Biochemist: The target is a C39 family peptidase from Pseudomonadota, possibly just one domain of it: MNWFKCLVYFMLAAPLPVVLASEKQSVPYFFQYDNLQQGWRACNITSVAMVLDHYQVSLPEHKYSRTPDYLFERFGIKQNPEELAAIFNILAREANSGVRDMFYENGTIQQLREHVKTGHPAIVHGWFTESGHIVVVTGFDGDNYIVNDPAGKWNLKKFAAGKYNNEVSGKNIKYPAKAFDHAINDNGTGDDLWLHLFKTKDQ

The starting antibody Fv, numbered sequentially along each chain, is: VH: QVQLQESGPGLVKPSETLSLTCSVSGASISDAEWIWIRQPAGKGLEWIGRFLSENVPFYNPSLRSRVTMSVDTSKNQFSLKLTSVTAADTAVYYCARDDEEYNSVGLINYWGQGTLVTVSS VL: DIQMTQSPATLSASVGDRVSITCRASQSIYNFLAWYQQKPGKAPKLLIYKANTLHSGVPSRFSGSGSGSEFTLTISSLQPDDFAIYYCQQYLNLSFTFGQGTKVEIK

This is the structural model for those sequences.
């Protein structure tokens, strides 16, 4: 009787992983309007900056307190997704980091959801505004995406002309999957997402 | 042991298209960033374009409207086309590769021998 | 769009001379500056990167200095093998730009 109970406690004394001691680090948040220059159009580099800081990519010595301001001075505003991926990958290479921005012009909703469930962030482009917008996806809970939105809070309408709430923090916002999928799914096919997946190279 | 070799016509008529190929040996073309650079006689170096990762071209803005770069992975080659050429496009054309050391991005240590292309009527 | 301006365009010097070449960027490029040497009929060779780091195999008589927007390549004691054209290059952003070159020729 007591032996089985003792064994159970002994095994519970070494549970793992459950690792009550370890919680996944959240992706750092940057609000694009805190940027020193051109914050109003800087969702691109501000989103990349959040992921750079998340992976602790060591930047060259610079005078700025915030990563988005270094990216602006060095690279400027870049809307093209391959140029954004190159910015990340250049800085990762310079830092001798194994993390890479893998851009897919034909990403799928399933790829996005599976990737962020592994605990790695993604960047997506979407018609959250008439001109397009770029956000960091940090998770998916079955009903909602967890998002770091550099512009604040989206109104859940595709082409949300002038209705972004910049007075609310965009950190860890839950966006309903139906509305979010509709905004990132350019042609409605579910397989034309502009999707950045961040992956560590094999050793 | 990486080697780069430019090839293509040495003479091109004005208004026509300049077309060059770079053959790569000793490395897979898919594993690096590749570059085209030119140098007019007695003048400085001008970057034409580079491949970002995944063979995506990025061009010098001053040439962007006339430049196309592409990759042929089956032949381990990459190429340059420059349309609507004039005498100002007469130059030695170099293909090149970015140094692959992790802390040396944007440095050009692997160069082809260069090929002269003359634009003349 | 970052302009690189070298001076002088031509430098006449004798073996043993100390020579300096200046490169100016139109905006701060931090230390993302490289120097190349080019001999007639040859492709350029990398000499210095990060403004002041000698590339492998480059003689110690070559040195680089500067940061931000003003940079200098120095040859402390010019040798016969050093008569060539020298180019600076910025590699700060996605675009590369070169200085127009400095020819070092025998006096």
């Amino acid at each position: 009787m007591n032996w089985f109970k003792c064994l159970v406690y002994f095994m519970l004394a070494a549970p793992l992983p459950v690792v009550l001691a370890s919680e996944k680090q959240s992706v750092p948040y940057f609000f694009q309007y805190d940027n020193l220059q051109q914050g109003w159009r800087a969702c691109n580099i501000t989103s990349v900056a959040m992921v750079l800081d998340h992976y602790q990519v060591s930047l060259p010595e610079h005078k700025y307190s915030r990563t988005p301001d270094y990216l602006f001075e060095r690279f400027g505003i870049k809307q093209n997704p391959e140029e954004l991926a190159a910015i990340f990958n250049i800085l990762a290479r310079e830092a001798n980091s194994g993390v890479r921005d893998m851009f897919y012009e034909n990403g799928t909703i399933q790829q996005l959801r599976e990737h962020v469930k592994t605990g790695h962030p993604a960047i997506v482009h979407g018609w959250f505004t008439e001109s397009g917008h770029i956000v960091v996806v940090t998770g998916f809970d079955g009903d909602n995406y967890i998002v770091n939105d550099p512009a604040g809070k989206w109104n859940l309408k595709k082409f949300a002309a002038g209705k972004y709430n910049n007075e609310v923090s965009g950190k860890n916002i839950k966006y309903p999957a139906k509305a979010f999928d509709h905004a990132i799914n350019d042609n409605g096919t579910g397989d034309d997402l502009w999707l950045h997946l961040f992956k560590t190279k094999d050793q | 042991q990486v080697q780069l070799q430019e090839s293509g016509p040495g003479l091109v008529k004005p208004s026509e298209t300049l077309s060059l190929t770079c053959s790569v040996s000793g490395a897979s073309i898919s594993d690096a960033e590749w570059i085209w650079i030119r140098q007019p006689a007695g003048k400085g170096l001008e970057w034409i374009g580079r491949f970002l990762s995944e063979n995506v071209p990025f061009y010098n803005p001053s040439l962007r409207s006339r430049v196309t770069m592409s990759v042929d992975t089956s032949k381990n080659q990459f190429s340059l086309k420059l349309t609507s050429v004039t005498a100002a496009d007469t130059a030695v054309y170099y293909c090149a590769r970015d140094d692959e050391e992790y802390n040396s991005v944007g440095l050009i240590n692997y160069w082809g021998q260069g090929t002269l292309v003359t634009v003349s009527s | 769009d970052i302009q690189m301006t070298q001076s002088p365009a031509t430098l006449s010097a004798s073996v043993g001379d100390r020579v300096s070449i200046t490169c100016r960027a139109s905006q701060s490029i931090y230390n993302f500056l490289a120097w190349y040497q080019q001999k007639p009929g040859k492709a350029p060779k990398l000499l210095i990167y990060k403004a002041n780091t000698l590339h492998s195999g480059v003689p110690s008589r070559f040195s680089g200095s500067g940061s931000g927007s003003e940079f200098t390549l120095t040859i402390s004691s010019l040798q016969p093998d050093d008569f060539a054209i020298y180019y600076c290059q910025q590699y700060l952003n996605l675009s590369f730009t070169f200085g127009q070159g400095t020819k070092v020729e025998i006096k």

Structural biologist: Every structure and binding verdict here comes from computation rather than measurement.

Biochemist: What happens with light-chain Y30->R/L94->K?

Structural biologist: Predicted affinity is far lower. Light-chain Y30, in CDR-L1, lies against target H62, Y70 and E73 and hydrogen bonds to E73, while L94, in CDR-L3, touches target E83. Positive charges near those glutamates look reasonable, but the mutant has no reliable placement, so its contacts can't be read.

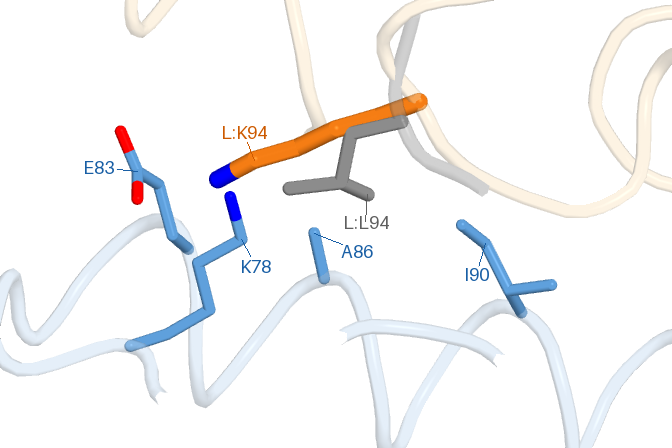
Light-chain L94->K is overlaid on the earlier pose near target K78, E83, A86 and I90, with the old side chain gray, the new one orange and target residues blue. These views use one predicted model apiece and draw its polar contacts as dashes; the description keeps to bonds found in a majority of the models.

Biochemist: And heavy-chain V105->Q with light-chain F32->R?

Structural biologist: That is predicted to bind much worse. Heavy-chain V105, in CDR-H3, rests on target I90 and R93, and light-chain F32 on target P60, R74 and E94. No trustworthy complex emerges. Losing two nonpolar surfaces may be responsible, as may putting arginine beside target R74.

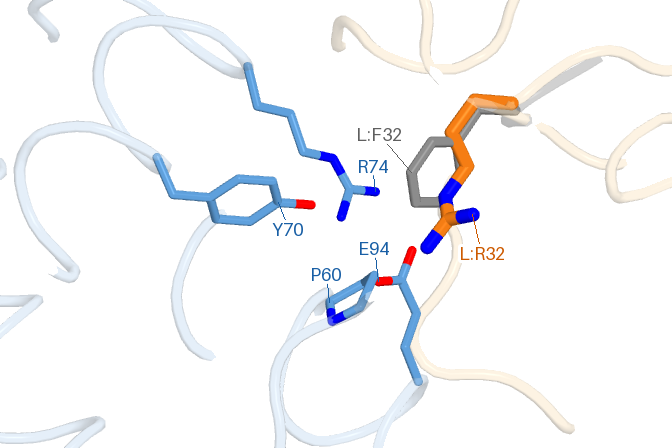
Light-chain F32->R is overlaid on the earlier pose near target P60, Y70, R74 and E94.

Biochemist: How about light-chain F32->W/N93->V?

Structural biologist: It comes out far behind in the prediction. Light-chain N93 originally touches target F75, and the mutant's position is too uncertain to show what replaces that. Tryptophan may be too bulky for the phenylalanine's site, though its effect isn't isolated.

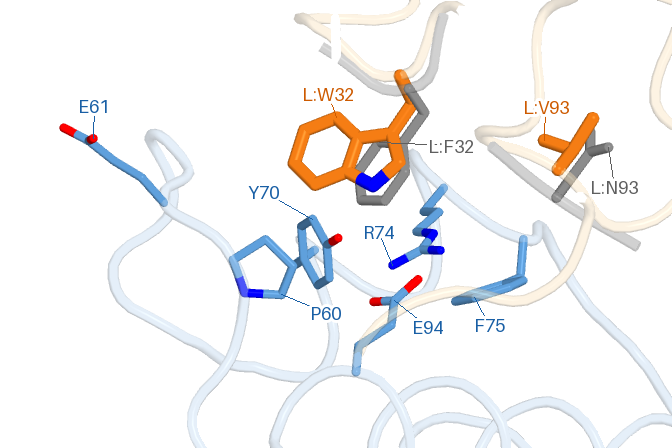
Light-chain F32->W/N93->V is overlaid on the earlier pose near target P60, E61, Y70, R74, F75 and E94.

Biochemist: What about heavy-chain F58->Y with light-chain L94->Y?

Structural biologist: The pair is computed to be strongly unfavorable. Heavy-chain F58, in CDR-H2, and light-chain L94 both lean on target E83. Two tyrosines might crowd that stretch of helix, but without a dependable pose this is a guess.

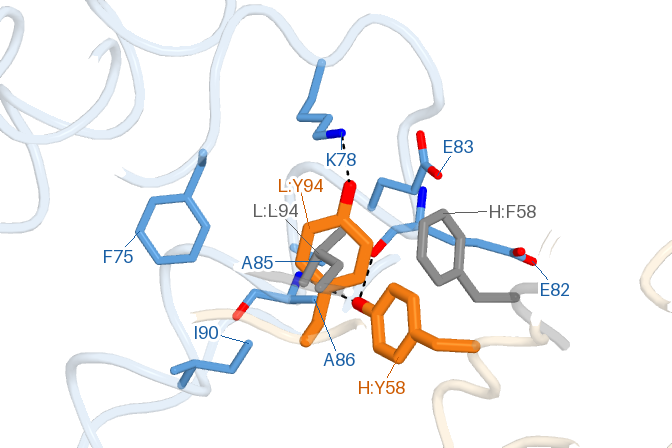
Light-chain L94->Y and heavy-chain F58->Y appear with target F75, K78, E82, E83, A86 and I90.

Biochemist: What does heavy-chain N103->D with light-chain Y30->D do?

Structural biologist: Predicted affinity is about the same, so the starting sequence remains the working design. Heavy-chain 103 goes from grazing target R93 and E94 to grazing only E94, and light-chain D30 keeps none of the tyrosine's contacts. The antibody shifts, bringing heavy-chain L52 onto target I90 and light-chain L94 onto target A86, which may compensate.

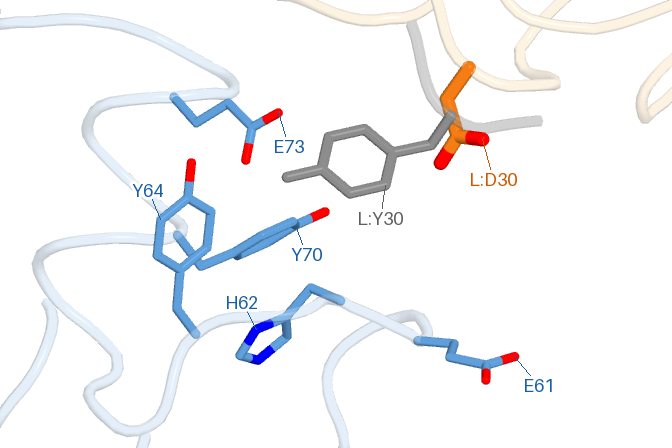
Light-chain Y30->D appears with target E61, H62, Y64, Y70 and E73.

Biochemist: And heavy-chain F58->D with light-chain L94->Q?

Structural biologist: This mutant is inferior by the score. Both original residues touch target E83. Heavy-chain D58 has no lasting contact, perhaps because it is repelled by that acidic patch. The antibody docks differently, with light-chain Q94 hydrogen bonding to the backbone of target F72, E73 and R74 and lying against F75 and G76. Those new bonds apparently don't repay the losses.

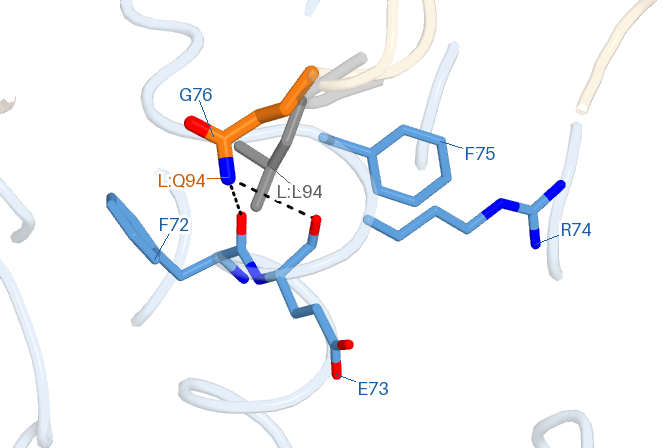
Light-chain L94->Q appears with target F72, E73, R74, F75 and G76, with the old binder overlaid on the new pose.

Biochemist: How does heavy-chain F58->L with light-chain F32->Y fare?

Structural biologist: Predicted affinity is far higher, and this becomes the working design. Light-chain Y32 still lies against target R74 and E94 and now hydrogen bonds to both, plausibly because its hydroxyl can accept and donate. Heavy-chain L58 touches target E82 as well as E83. Elsewhere, heavy-chain E54 reaches target M102 and light-chain L94 gains target K78 and I87, while light-chain Y30 leaves target Y70. The two mutations share the credit.

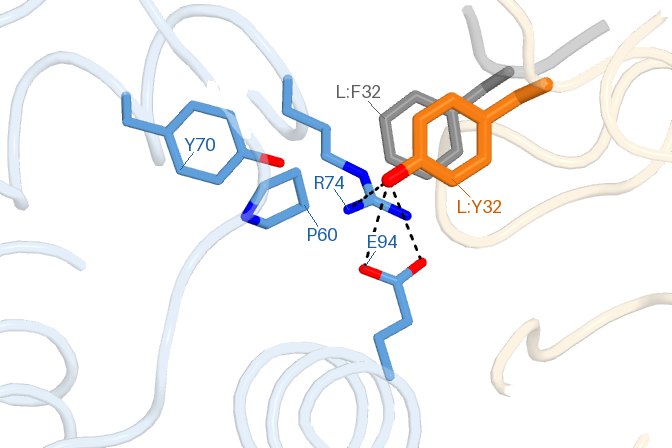
Light-chain F32->Y appears with target P60, Y70, R74 and E94.

Biochemist: What about adding heavy-chain V56->I and light-chain L92->F?

Structural biologist: The mutant is predicted to bind better, so both join the working design. In CDR-H2, valine touches only target E82, whereas isoleucine also covers A85 and A86. Its extra carbon seems suited to the space over those small alanines. Neighboring heavy-chain P57 also meets target E82. Light-chain F92 keeps the leucine's packing and backbone hydrogen bond with target R74, and its own contribution is unclear.

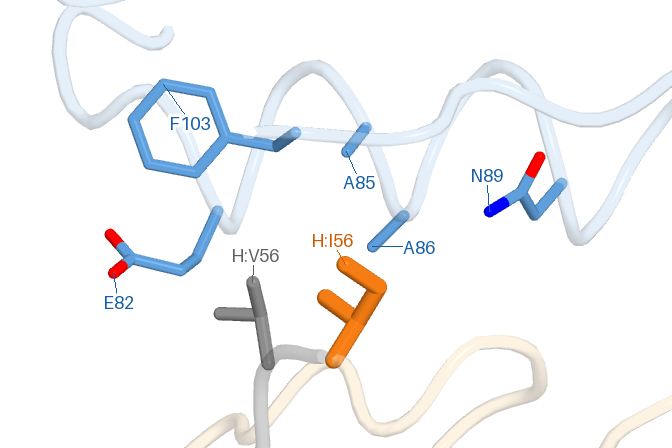
Heavy-chain V56->I appears with target E82, A85, A86, N89 and F103.

Biochemist: And light-chain Y91->D/L94->W?

Structural biologist: By the score it is far inferior, and no credible pose results. Light-chain Y91 only brushes target R74, but L94 now nestles among target F75, K78, E83 and I87. Tryptophan may overfill that site, and losing the ring at light-chain 91 could unsettle the loop.

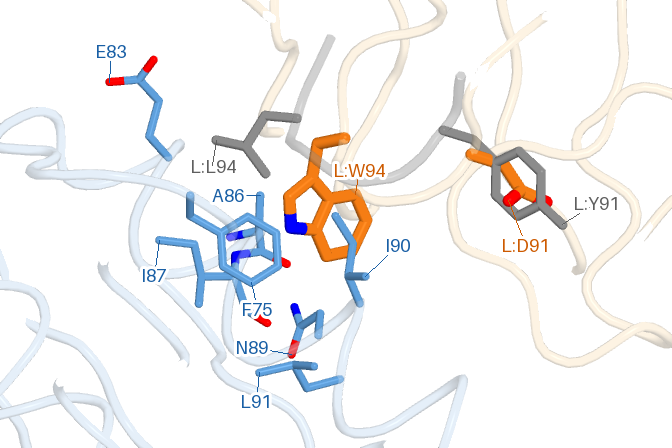
Light-chain Y91->D/L94->W is overlaid on the earlier pose near target F75, E83, A86, I87 and I90.

Biochemist: What comes of heavy-chain I56->L with light-chain Y32->E?

Structural biologist: Predicted affinity drops steeply. Light-chain E32 loses the tyrosine's hydrogen bonds and puts a negative charge near target E94, probably a repulsive arrangement. Heavy-chain L56 keeps target E82 but trades A85 and A86 for E83, and heavy-chain E54 leaves target R100 and M102. Light-chain Y30 and F92 gain some packing, apparently too little.

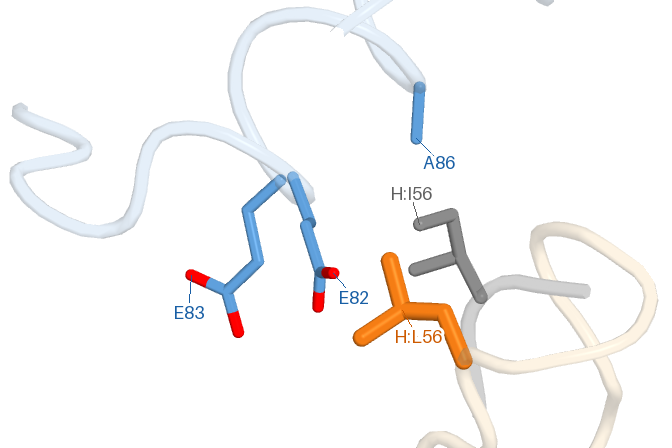
Heavy-chain I56->L appears with target E82, E83 and A86, with the old binder overlaid on the new pose.

Biochemist: How about light-chain Y30->D/L94->H?

Structural biologist: It falls far behind in the prediction. Light-chain D30 replaces a hydrogen bond to target E73 with a like charge nearby. H94 keeps target K78 and E83 and adds A86, but loses the hydrophobic F75 and I87. Light-chain Y30->D was tolerated earlier, with another partner mutation and a shifted pose, so the aspartate can't simply take the blame.

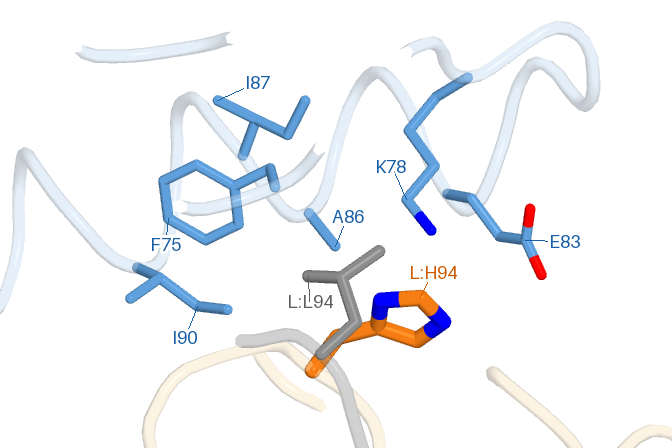
Light-chain L94->H appears with target F75, K78, E83, A86, I87 and I90.

Biochemist: And heavy-chain E33->Q with light-chain Y32->I?

Structural biologist: That is computed to be unfavorable. Heavy-chain E33, in CDR-H1, forms a salt bridge with target R93, whereas neutral glutamine holds no stable contact. Light-chain I32 merely skims target Y70 and R74, lacking tyrosine's reach and hydroxyl. Either loss could matter.

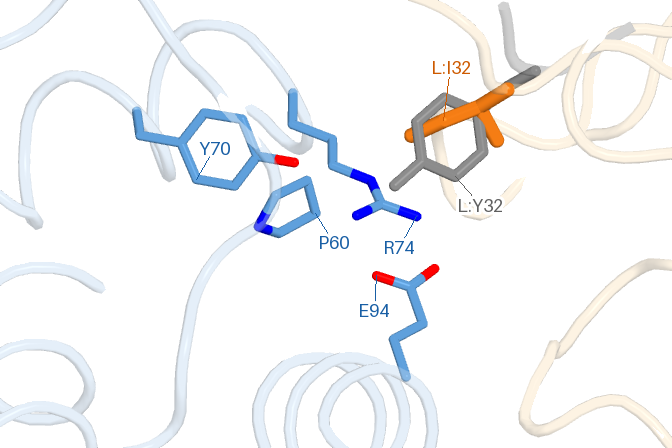
Light-chain Y32->I appears with target P60, Y70, R74 and E94.

Biochemist: What does heavy-chain P57->T/D98->E give?

Structural biologist: The prediction is essentially level, and the working design stays. Heavy-chain E98 loses the aspartate's salt bridge to target R93 despite keeping its charge. Meanwhile, T57 exchanges proline's packing on target E82 for a backbone hydrogen bond, and heavy-chain N55 bonds to the backbone of target F103. These gains may offset the lost bridge and some lost CDR-H2 packing.

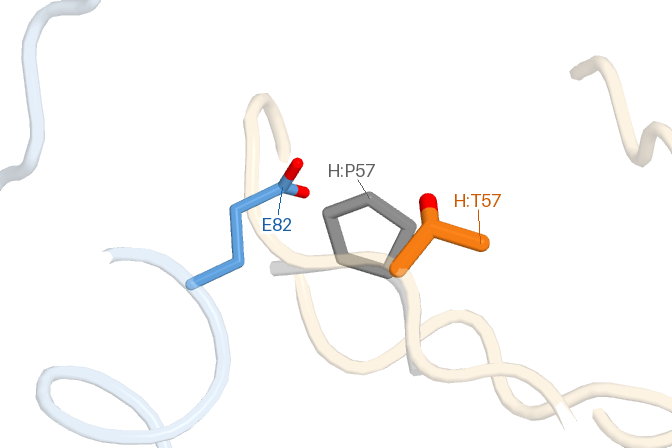
Heavy-chain P57->T appears with target E82.

Biochemist: What about heavy-chain N103->T with light-chain Y32->V?

Structural biologist: It is predicted to bind far worse. Heavy-chain 103 switches from target N96 to E94. Light-chain V32 hardly reaches target R74 and makes neither of the tyrosine's hydrogen bonds. I suspect the short valine, although the threonine may contribute.

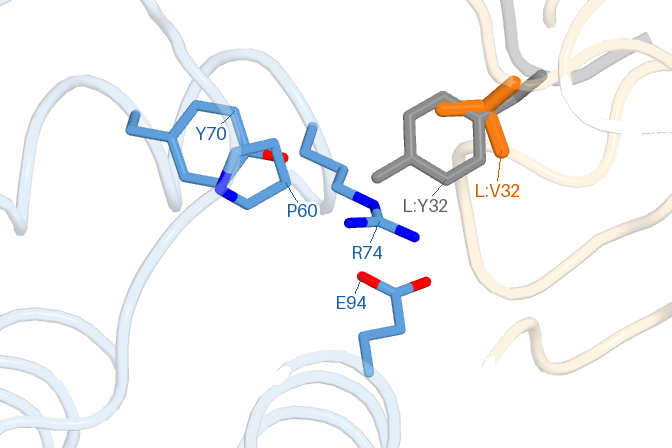
Light-chain Y32->V appears with target P60, Y70, R74 and E94.

Biochemist: And heavy-chain D98->N with light-chain Y32->Q?

Structural biologist: Predicted affinity is much lower. Uncharged heavy-chain N98 gives up the salt bridge to target R93. Light-chain Q32 could hydrogen bond in principle, yet only grazes target P60, R74 and E94. Polarity alone seems insufficient there, perhaps because the tyrosine ring both packs and holds its hydroxyl in place.

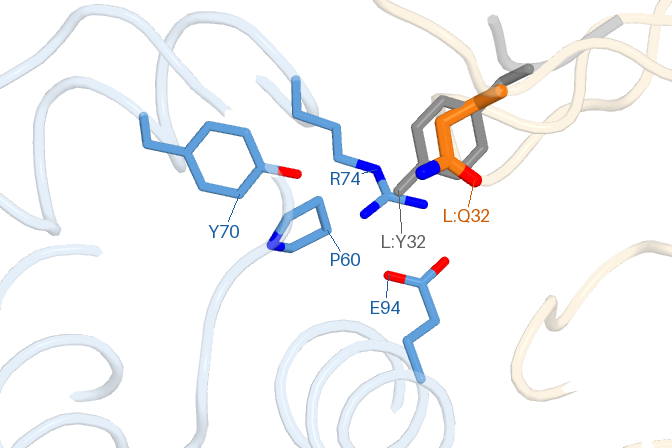
Light-chain Y32->Q appears with target P60, Y70, R74 and E94.

Biochemist: How does heavy-chain D99->Y with light-chain L94->F do?

Structural biologist: It comes out behind in the prediction. Heavy-chain D99 makes a backbone hydrogen bond with target R93, which tyrosine reduces to a faint touch. Light-chain F94 keeps target F75, K78 and E83 but swaps I87 for I90. The lost bond or the ring's altered fit could explain the decline.

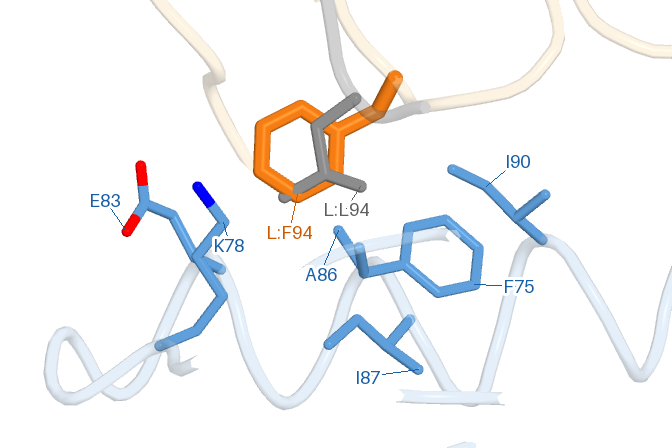
Light-chain L94->F appears with target F75, K78, E83, A86, I87 and I90.

Biochemist: And light-chain Y30->F/N93->V?

Structural biologist: Predicted affinity hardly changes, so neither is kept. Light-chain F30 still rests on target E73 without the hydrogen bond, and V93, like the asparagine, just brushes target R74 and F75. Heavy-chain R64 also loses its salt bridge to target E83. Those bonds seem dispensable here. Since valine is tolerated at light-chain 93, tryptophan is the likelier culprit in the earlier F32->W/N93->V mutant, though the background differs.

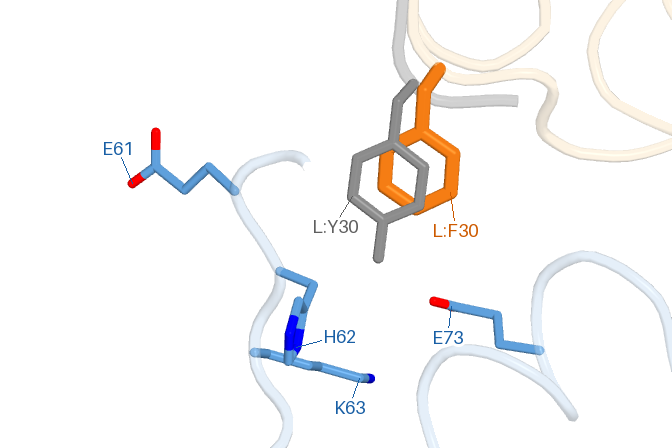
Light-chain Y30->F appears with target E61, H62, K63 and E73.

Biochemist: Which design is best overall?

Structural biologist: The one carrying heavy-chain V56->I/F58->L and light-chain F32->Y/L92->F. It has a confidently modelled interface and is predicted to bind far better than the start: VH: QVQLQESGPGLVKPSETLSLTCSVSGASISDAEWIWIRQPAGKGLEWIGRFLSENIPLYNPSLRSRVTMSVDTSKNQFSLKLTSVTAADTAVYYCARDDEEYNSVGLINYWGQGTLVTVSS VL: DIQMTQSPATLSASVGDRVSITCRASQSIYNYLAWYQQKPGKAPKLLIYKANTLHSGVPSRFSGSGSGSEFTLTISSLQPDDFAIYYCQQYFNLSFTFGQGTKVEIK

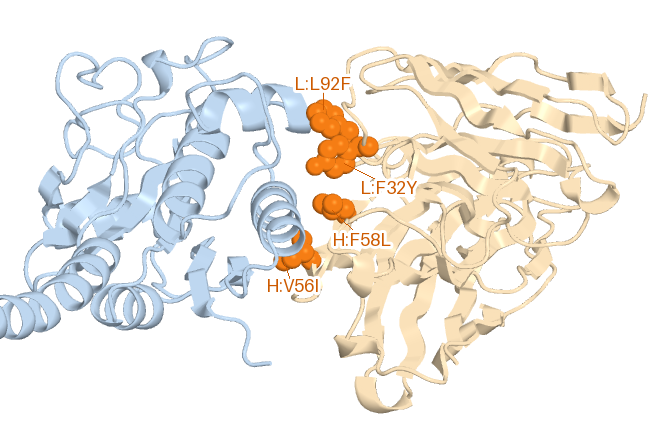
The final complex shows the target in pale blue and the binder in pale orange, with side chains that differ from the start as orange spheres.

Biochemist: So what does this target want from a binder?

Structural biologist: The predictions favor tyrosine at light-chain 32, packing and hydrogen bonding with target R74 and E94, beside a backbone bond from light-chain F92 to R74. They favor medium aliphatic side chains along the target helix from E82 to I90: heavy-chain L52, I56, L58 and V105, plus light-chain L94, which also reaches target F75. Target R93 is met by acidic heavy-chain E33 and D98 and by backbone bonds from heavy-chain D99 and S104, although the D98 bridge can apparently be compensated. Light-chain 30 and 93 look more forgiving.

The predictions disfavor short, charged, flexible polar or oversized replacements for light-chain Y32, and rings or polar side chains at light-chain 94. They also argue against neutralizing the acids facing target R93 or placing an acid beside target E94 from light-chain 32. Because every mutant carries two mutations, these preferences remain inferences from pairs.